# Antibody variants against primosomal replication protein N

The target is primosomal replication protein N from Betaproteobacteria. Its site spans several strands and nearby loops, with a small nonpolar patch among arginines and acidic residues.

Target sequence: MTPDADAAAERTSGTGGSNRVRLAGRLIERDALRQTPAGIDVIAFRVLHESQAMEAGGQREVRAEVDAVAFEGQARLLAGCGLDTALAVEGFLCARSRRSKRLVLHVTKLEFSEGD

The binder is an antibody Fv with heavy (HC) and light (LC) chains, each numbered sequentially.

Starting sequences: VH: EVQLLESGGGLVQPGGSLRLSCAASGFTVDEYKMSWVRQAPGKGLEWVSSIYDFDDGIYYADSVKGRFTISRDNSKNTLYLQMNSLRAEDTAVYYCARLLYISDRDPGDQPVWGQGTTVTVSS VL: QAVLTQPASLSASPGASASLTCTLRSGINVGGYKIYWYQQKPGSPPQYLLRYLTDLVKQQGSGVPSRFSGSKDASANAGILLISGLQSEDEADYYCMIDYGDDTVFGGGTKLTVL

Backbone model:
Amino acid sequence: MTPDADAAAERTSGTGGSNRVRLAGRLIERDALRQTPAGIDVIAFRVLHESQAMEAGGQREVRAEVDAVAFEGQARLLAGCGLDTALAVEGFLCARSRRSKRLVLHVTKLEFSEGD
Amino acid sequence: EVQLLESGGGLVQPGGSLRLSCAASGFTVDEYKMSWVRQAPGKGLEWVSSIYDFDDGIYYADSVKGRFTISRDNSKNTLYLQMNSLRAEDTAVYYCARLLYISDRDPGDQPVWGQGTTVTVSS
Amino acid sequence: QAVLTQPASLSASPGASASLTCTLRSGINVGGYKIYWYQQKPGSPPQYLLRYLTDLVKQQGSGVPSRFSGSKDASANAGILLISGLQSEDEADYYCMIDYGDDTVFGGGTKLTVL
Repeated sequence: MTPDADAAAERTSGTGGSNRVRLAGRLIERDALRQTPAGIDVIAFRVLHESQAMEAGGQREVRAEVDAVAFEGQARLLAGCGLDTALAVEGFLCARSRRSKRLVLHVTKLEFSEGD
Repeated sequence: EVQLLESGGGLVQPGGSLRLSCAASGFTVDEYKMSWVRQAPGKGLEWVSSIYDFDDGIYYADSVKGRFTISRDNSKNTLYLQMNSLRAEDTAVYYCARLLYISDRDPGDQPVWGQGTTVTVSS
Repeated sequence: QAVLTQPASLSASPGASASLTCTLRSGINVGGYKIYWYQQKPGSPPQYLLRYLTDLVKQQGSGVPSRFSGSKDASANAGILLISGLQSEDEADYYCMIDYGDDTVFGGGTKLTVL
């Protein structure tokens, strides 16, 4: 570590905060609210994101259906909203299970857009 | 090809035990919600138990709680149902099933059923 | 009260259409639930037909003819399996299914007879 002490600590700590995803979209699918074995409310849902992006000097359409899960208060908020609700989510990507190559966005921040 | 093959059914007296197995091929059991569903002779389908891939959550129908135990062995790609304190009303064909929920998201994913294994509980 | 209710039997003629209903218990709104449909013939395991949440979020099972379709009737609080152009091989038991809280729940099944 040759930079100053603060920069060196940041580079060597290997922070978990480097796994952060934000996207906005519509709620297109939602499972029933249930509880984990520990009694924590959980809900699985799917967000449809559609946008335009610049890539390699050209504009492209972006369409992504992202699987997500939310817990506790955010799970209860999602259980109460209707399909096609506009929302923004932030969280981290995690494997669906230990051996899975599928990813699920674990939501830590949830915002609803003004509907109108 | 996605397949489920049950085994372990048979004739047992009331109060006895059986262990059912379900060998999966073409997919990994810890990537999907896996379930047991039974059907008594001449009756409809009855959900028995599920184990979730996501949080390893385990759930049972009220009729079997405390008597049946679902488990899986991911190294053998196999689902199990341990059935204890068996009763006459447990007589049924037992199906292993891959029952989907929202986070099973390959576009071609669909529910899959095994052929079933018969459990008869009789004196 | 059962979570899902299906009529025990239904009869229809070859070439006609059959509309099989799966009614949710009062207090459970069909609009929020993905309805799965299965066909079962005597001596065989159930076979997946289709699932329906909305017209935009649905899936036809592999190899299932397009004459099978799903929908919902919000006023009846029911999922609907429509089978058009009925054929004799459509004679079978039909089950609906939902995930409801921690449970997976099946309807009691409808025996479809094609006369």

All structures and effects on binding here are computed, not measured, and may be mistaken.

## HC glycine 57 to alanine

What does an added methyl group do in CDR-H2? Predicted affinity is higher than for the starting design. HC Gly57 only grazes target Pro37, whereas alanine rests against it, a natural pairing of small nonpolar surfaces. HC Tyr59 also gains packing with target Arg34. This variant becomes the running best.

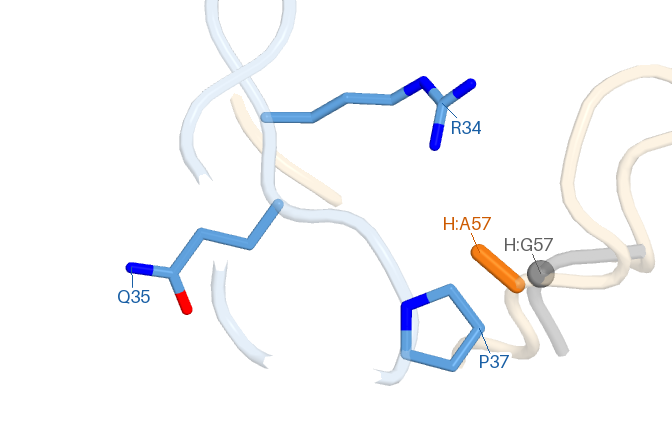
HC glycine 57 to alanine near target Arg34, Gln35 and Pro37, with the old side chain gray, the new one orange and target residues blue. Only one of the repeated predictions is pictured each time, with dashes for its possible hydrogen bonds; some don't hold up in repeat predictions, and the text doesn't count them.

## HC serine 103 to leucine and HC aspartate 106 to arginine

How does CDR-H3 take these two swaps? The pair gives higher predicted affinity, and both are carried forward. HC Ser103 makes little contact, while leucine reaches target Ala44, Arg96 and Val104, with backbone hydrogen bonds to target Arg96 and Arg102. HC Arg106 lies against target Arg102 despite their like charges. Leucine covering the nonpolar patch is a plausible explanation, though this step does not separate the swaps.

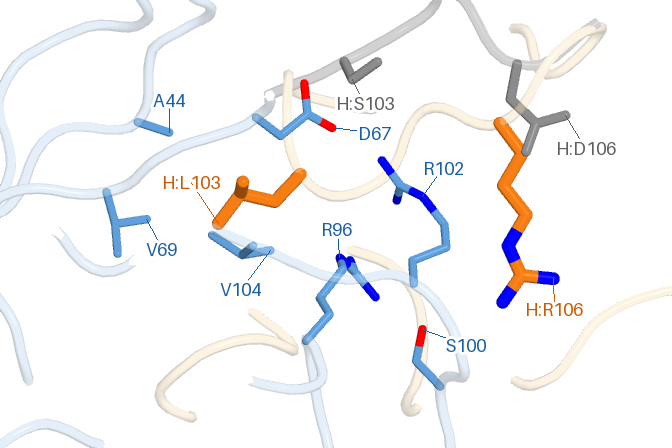
HC serine 103 to leucine and aspartate 106 to arginine near target Ala44, Arg96, Arg102 and Val104, with the old binder laid onto the new pose.

## HC phenylalanine 54 to isoleucine and LC lysine 34 to tyrosine

What if CDR-H2 gives up a ring and CDR-L1 receives one? Predicted affinity is far lower, and neither swap is kept. HC Phe54 contacts target Val69, Phe71 and His106, while LC Lys34 forms salt bridges with target Glu29 and Asp31. The variant cannot be placed reliably, so blaming the loss of either interaction is conjecture.

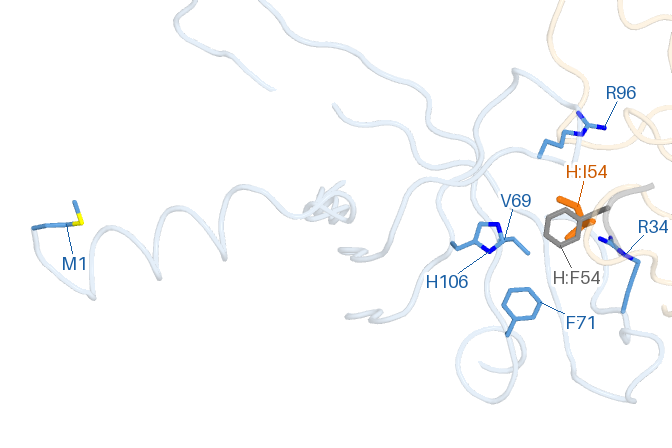
HC phenylalanine 54 to isoleucine, with target Val69, Phe71 and His106.

## HC alanine 57 to serine and HC arginine 105 to tyrosine

How do two hydroxyl-bearing side chains fare? The running best stands, as predicted affinity is lower. Serine loosens alanine's contact with target Pro37. Tyrosine keeps a backbone hydrogen bond to target Arg102 and removes a like charge near target Arg46, but gives up the salt bridge to target Glu29. Either loss could matter.

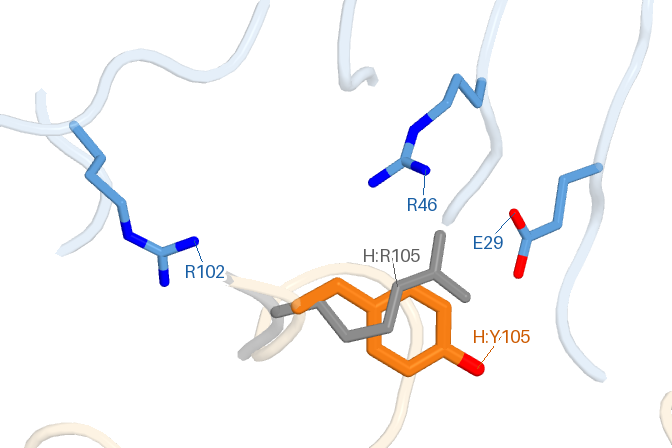
HC arginine 105 to tyrosine near target Glu29, Arg46 and Arg102.

## HC aspartate 53 to glycine and LC tyrosine 100 to phenylalanine

What comes of trimming polar groups from CDR-H2 and CDR-L3? Predicted affinity is far higher, and both swaps join the running best. Glycine forfeits a salt bridge to target Arg96, and either ring at LC 100 only skims target Ala32.

Elsewhere, HC Tyr101 gains packing with target Asp31 and Ala44 and a hydrogen bond to target Arg34, while HC Phe54 leaves target Phe71 and His106. The loops may settle into a closer overall fit, but neither swap can be credited alone.

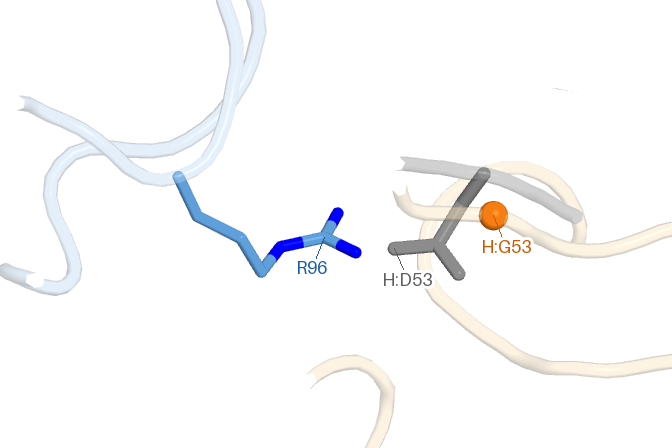
HC aspartate 53 to glycine beside target Arg96.

## HC aspartate 30 to glutamate and HC isoleucine 102 to aspartate

What about a longer acid in CDR-H1 and a new one in CDR-H3? Together they leave predicted affinity far lower and are dropped. HC Glu30 preserves the salt bridge to target Arg99. HC Ile102 nestles among target Glu29, Arg30, Asp31, Ala44, Phe45, Arg46 and Asp67, but aspartate retains only the like-charged Asp31. Lost packing and repulsion are the likely costs.

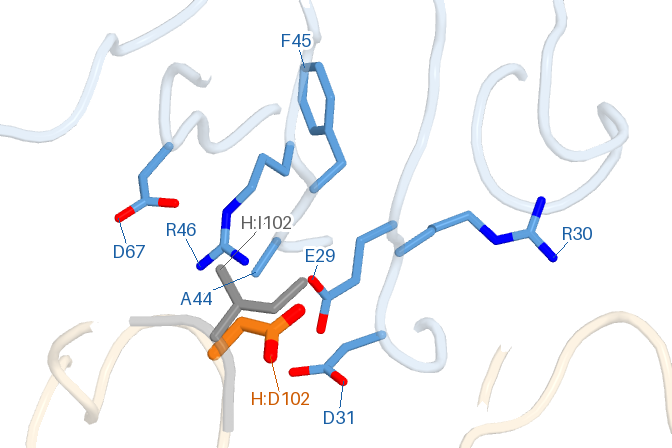
HC isoleucine 102 to aspartate among target Glu29, Asp31, Ala44 and Phe45.

## HC aspartate 56 to tryptophan and HC tyrosine 101 to lysine

How do added bulk in CDR-H2 and added charge in CDR-H3 play out? Predicted affinity comes out lower, so the running best is unchanged. Position 56 hardly reaches target Pro37 with either residue. Lysine still meets target Asp31 but lacks tyrosine's contact with target Ala44 and hydrogen bond to target Arg34, which suggests the ring and hydroxyl are useful here.

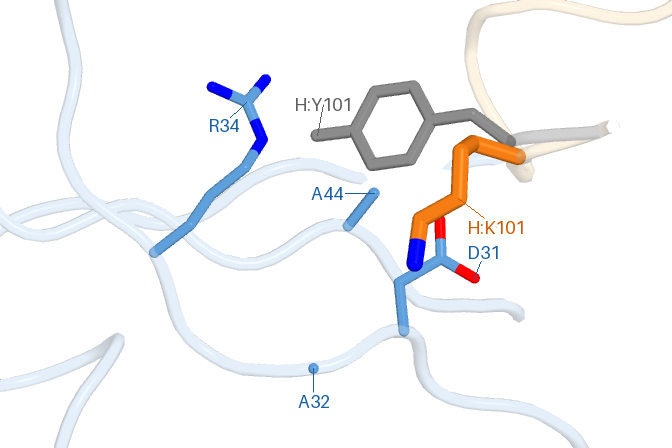
HC tyrosine 101 to lysine near target Asp31, Arg34 and Ala44.

## HC phenylalanine 54 to tyrosine

Does a hydroxyl on this CDR-H2 ring matter? Predicted affinity is about the same, and phenylalanine stays. Tyrosine loses contact with target Val69 but still lies against target Arg96. Aromatic rings pair well with arginine, which may explain why either serves.

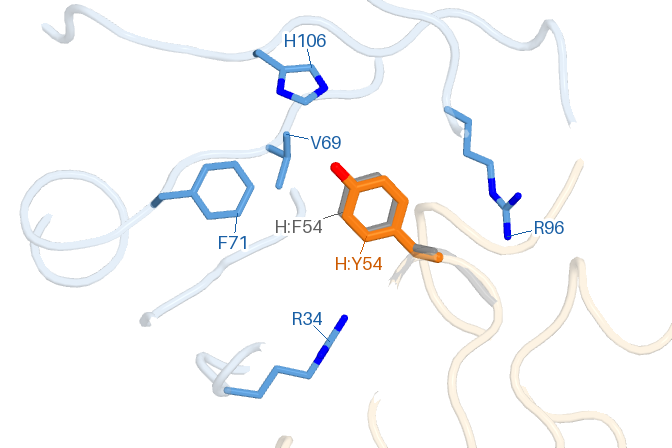
HC phenylalanine 54 to tyrosine near target Val69 and Arg96.

## HC isoleucine 102 to asparagine and LC valine 57 to tyrosine

What happens when two branched side chains become more polar? This step yields far lower predicted affinity and is set aside. Asparagine shrinks isoleucine's broad contact to target Asp31 alone. In CDR-L2, tyrosine keeps valine's contact with target Ile28 but loses Glu29. Since asparagine is neutral, the two variants at HC 102 point toward lost packing as a shared problem, although each includes a second swap.

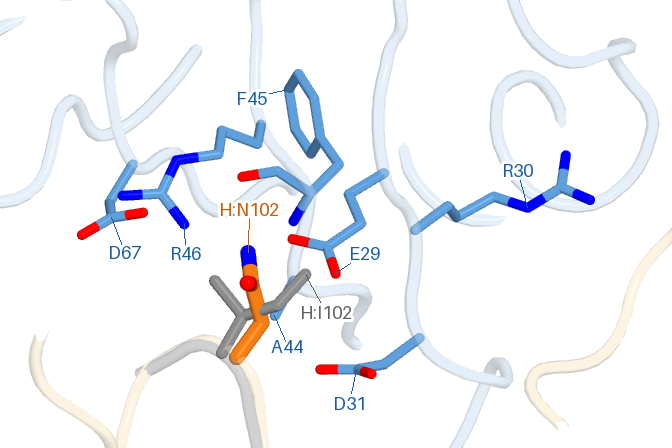
HC isoleucine 102 to asparagine among target Glu29, Asp31, Ala44 and Phe45.

## HC alanine 57 to glycine and HC leucine 103 to serine

How do these starting residues behave in the running best? With both restored, predicted affinity is far lower, so alanine and leucine remain. Glycine falls short of packing against target Pro37. Serine hydrogen-bonds to target Glu29 but abandons leucine's contacts with target Ala44, Val69 and Val104. Neighboring HC Tyr101 and Ile102 also lose contacts, suggesting a wider shift in CDR-H3.

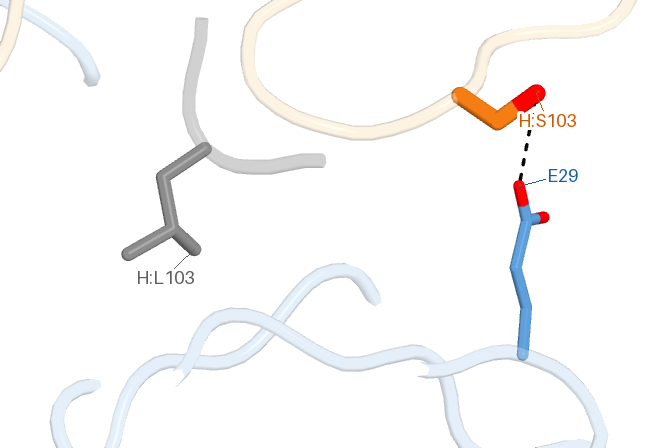
HC leucine 103 to serine near target Glu29, with the old binder laid onto the new pose.

## HC leucine 99 to phenylalanine and HC arginine 106 to aspartate

What do a new ring and a charge reversal do in CDR-H3? They leave predicted affinity essentially unchanged and are not adopted. Neither residue at HC 99 steadily touches the target. Aspartate forms a salt bridge with target Arg102, which arginine only brushes. However, HC Ile102 and Leu103 lose backbone hydrogen bonds to that same residue, perhaps cancelling the gain.

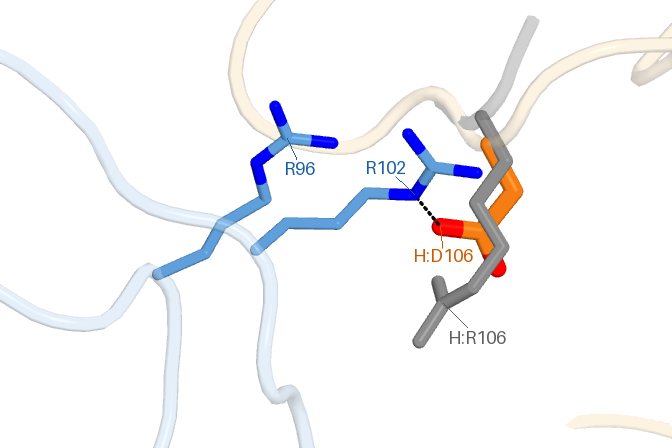
HC arginine 106 to aspartate near target Arg96 and Arg102.

## HC phenylalanine 54 to aspartate and HC arginine 106 to tyrosine

How does the site respond to an acid in CDR-H2 and a ring in CDR-H3? Predicted affinity is lower than for the running best, which stays. Aspartate trades phenylalanine's packing against target Val69 and Arg96 for a salt bridge to target Arg34, while tyrosine settles against target Arg102. The new contacts apparently do not repay the lost packing.

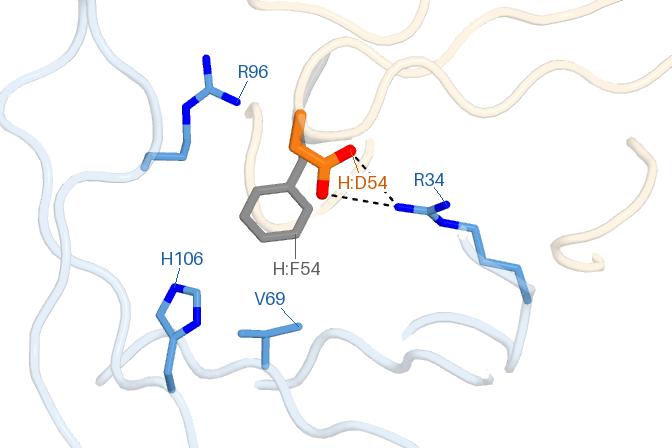
HC phenylalanine 54 to aspartate near target Arg34, Val69 and Arg96.

## HC arginine 106 to aspartate and LC aspartate 102 to asparagine

What if the charge reversal comes with a neutral amide in CDR-L3? The result is lower predicted affinity, and neither swap is kept. Both old residues make only glancing contact. HC Asp106 forms salt bridges with target Arg96 and Arg102, and LC Asn102 meets target Arg34 and the Gln35 backbone. Yet HC Asp104 loses its bridge to target Arg96, and HC Leu103 and Arg105 lose backbone hydrogen bonds to target Arg102. Those losses may outweigh the gains.

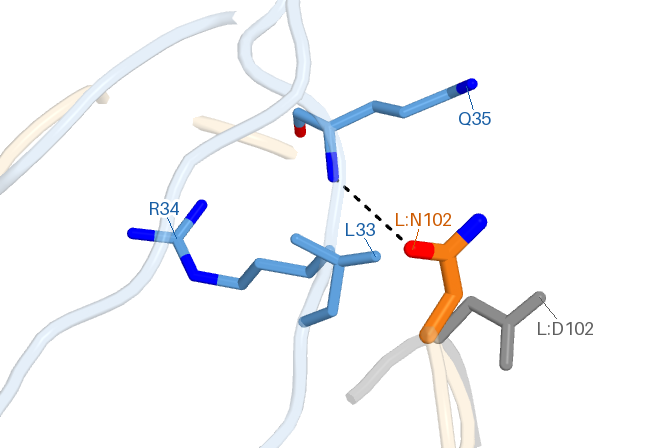
LC aspartate 102 to asparagine near target Leu33, Arg34 and Gln35.

## HC leucine 103 to phenylalanine and LC aspartate 99 to glutamate

How do larger side chains of similar chemistry compare? Predicted affinity ends up far lower, leaving the running best in place. Phenylalanine still reaches target Ala44 and Val104, but HC Tyr101 loses its hold on target Asp31, Arg34 and Ala44, possibly displaced by the bulkier neighbor. LC Asp99 sits near the like-charged target Asp31, whereas glutamate makes no lasting contact.

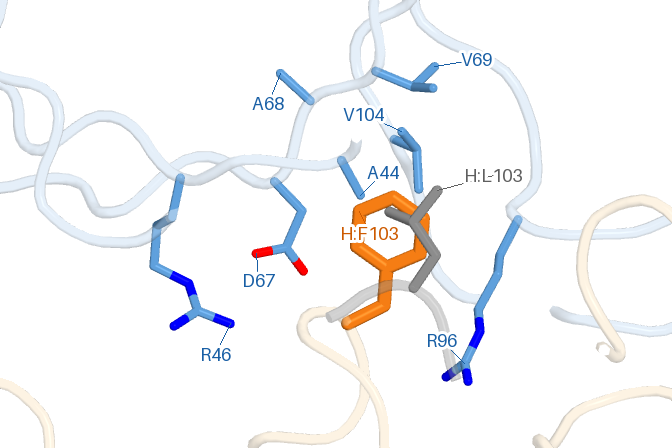
HC leucine 103 to phenylalanine near target Ala44, Asp67, Val69 and Val104.

## HC aspartate 56 to arginine and LC phenylalanine 100 to valine

What follows a charge reversal in CDR-H2 and a smaller residue in CDR-L3? Predicted affinity holds about level, and the swaps are not taken up. Before and after, HC 56 only skirts target Pro37, as LC 100 does target Ala32 and Leu33. Such marginal contact probably explains the tolerance.

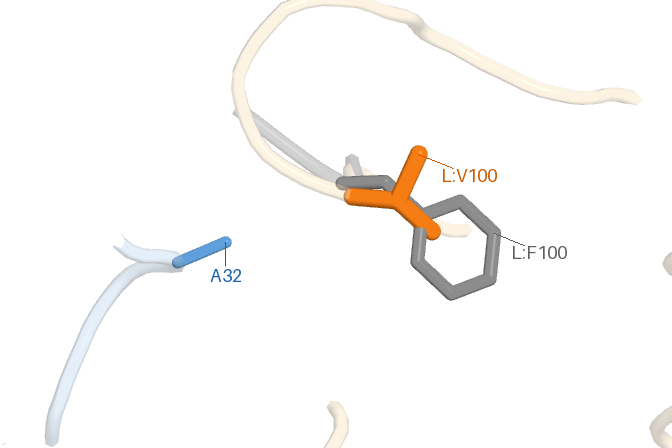
LC phenylalanine 100 to valine beside target Ala32.

## The overall best and what this target wants

The best design carries HC Gly53, Ala57, Leu103 and Arg106 with LC Phe100. Its predicted affinity is far higher than the starting design's, and its interface is modelled with confidence.

Final sequences: VH: EVQLLESGGGLVQPGGSLRLSCAASGFTVDEYKMSWVRQAPGKGLEWVSSIYGFDDAIYYADSVKGRFTISRDNSKNTLYLQMNSLRAEDTAVYYCARLLYILDRRPGDQPVWGQGTTVTVSS VL: QAVLTQPASLSASPGASASLTCTLRSGINVGGYKIYWYQQKPGSPPQYLLRYLTDLVKQQGSGVPSRFSGSKDASANAGILLISGLQSEDEADYYCMIDFGDDTVFGGGTKLTVL

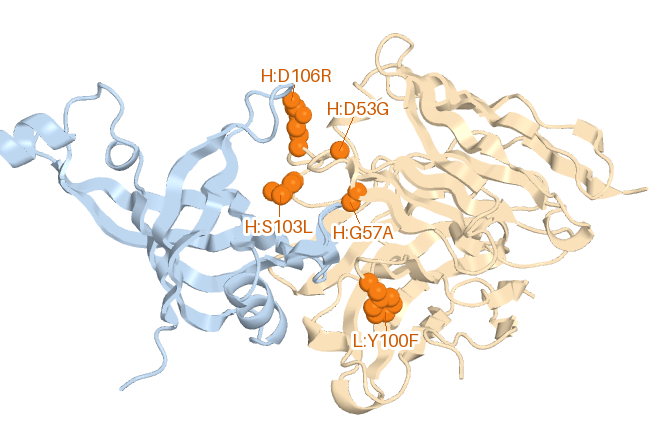
The final complex, with the target pale blue, the binder pale orange and side chains that differ from the start as orange spheres.

The predictions favor a nonpolar core in CDR-H3: isoleucine at HC 102 against target Ala44 and Phe45, leucine at HC 103 over target Val69 and Val104, and tyrosine at HC 101 reaching target Arg34. In CDR-H2 they favor an aromatic ring at HC 54 and alanine at HC 57 beside target Pro37, the only gain traced to a single swap. Glycine at HC 53 is favored as tested, alongside LC Phe100. Positive side chains at LC 34 and HC 105 appear to suit target Glu29.

Judging from paired swaps, the predictions disfavor small polar residues at HC 102, either serine or a bulky ring at HC 103, and removal of the ring at HC 54. Despite the target's many arginines, new salt bridges bring no predicted gain here when packing or backbone hydrogen bonds are lost in exchange.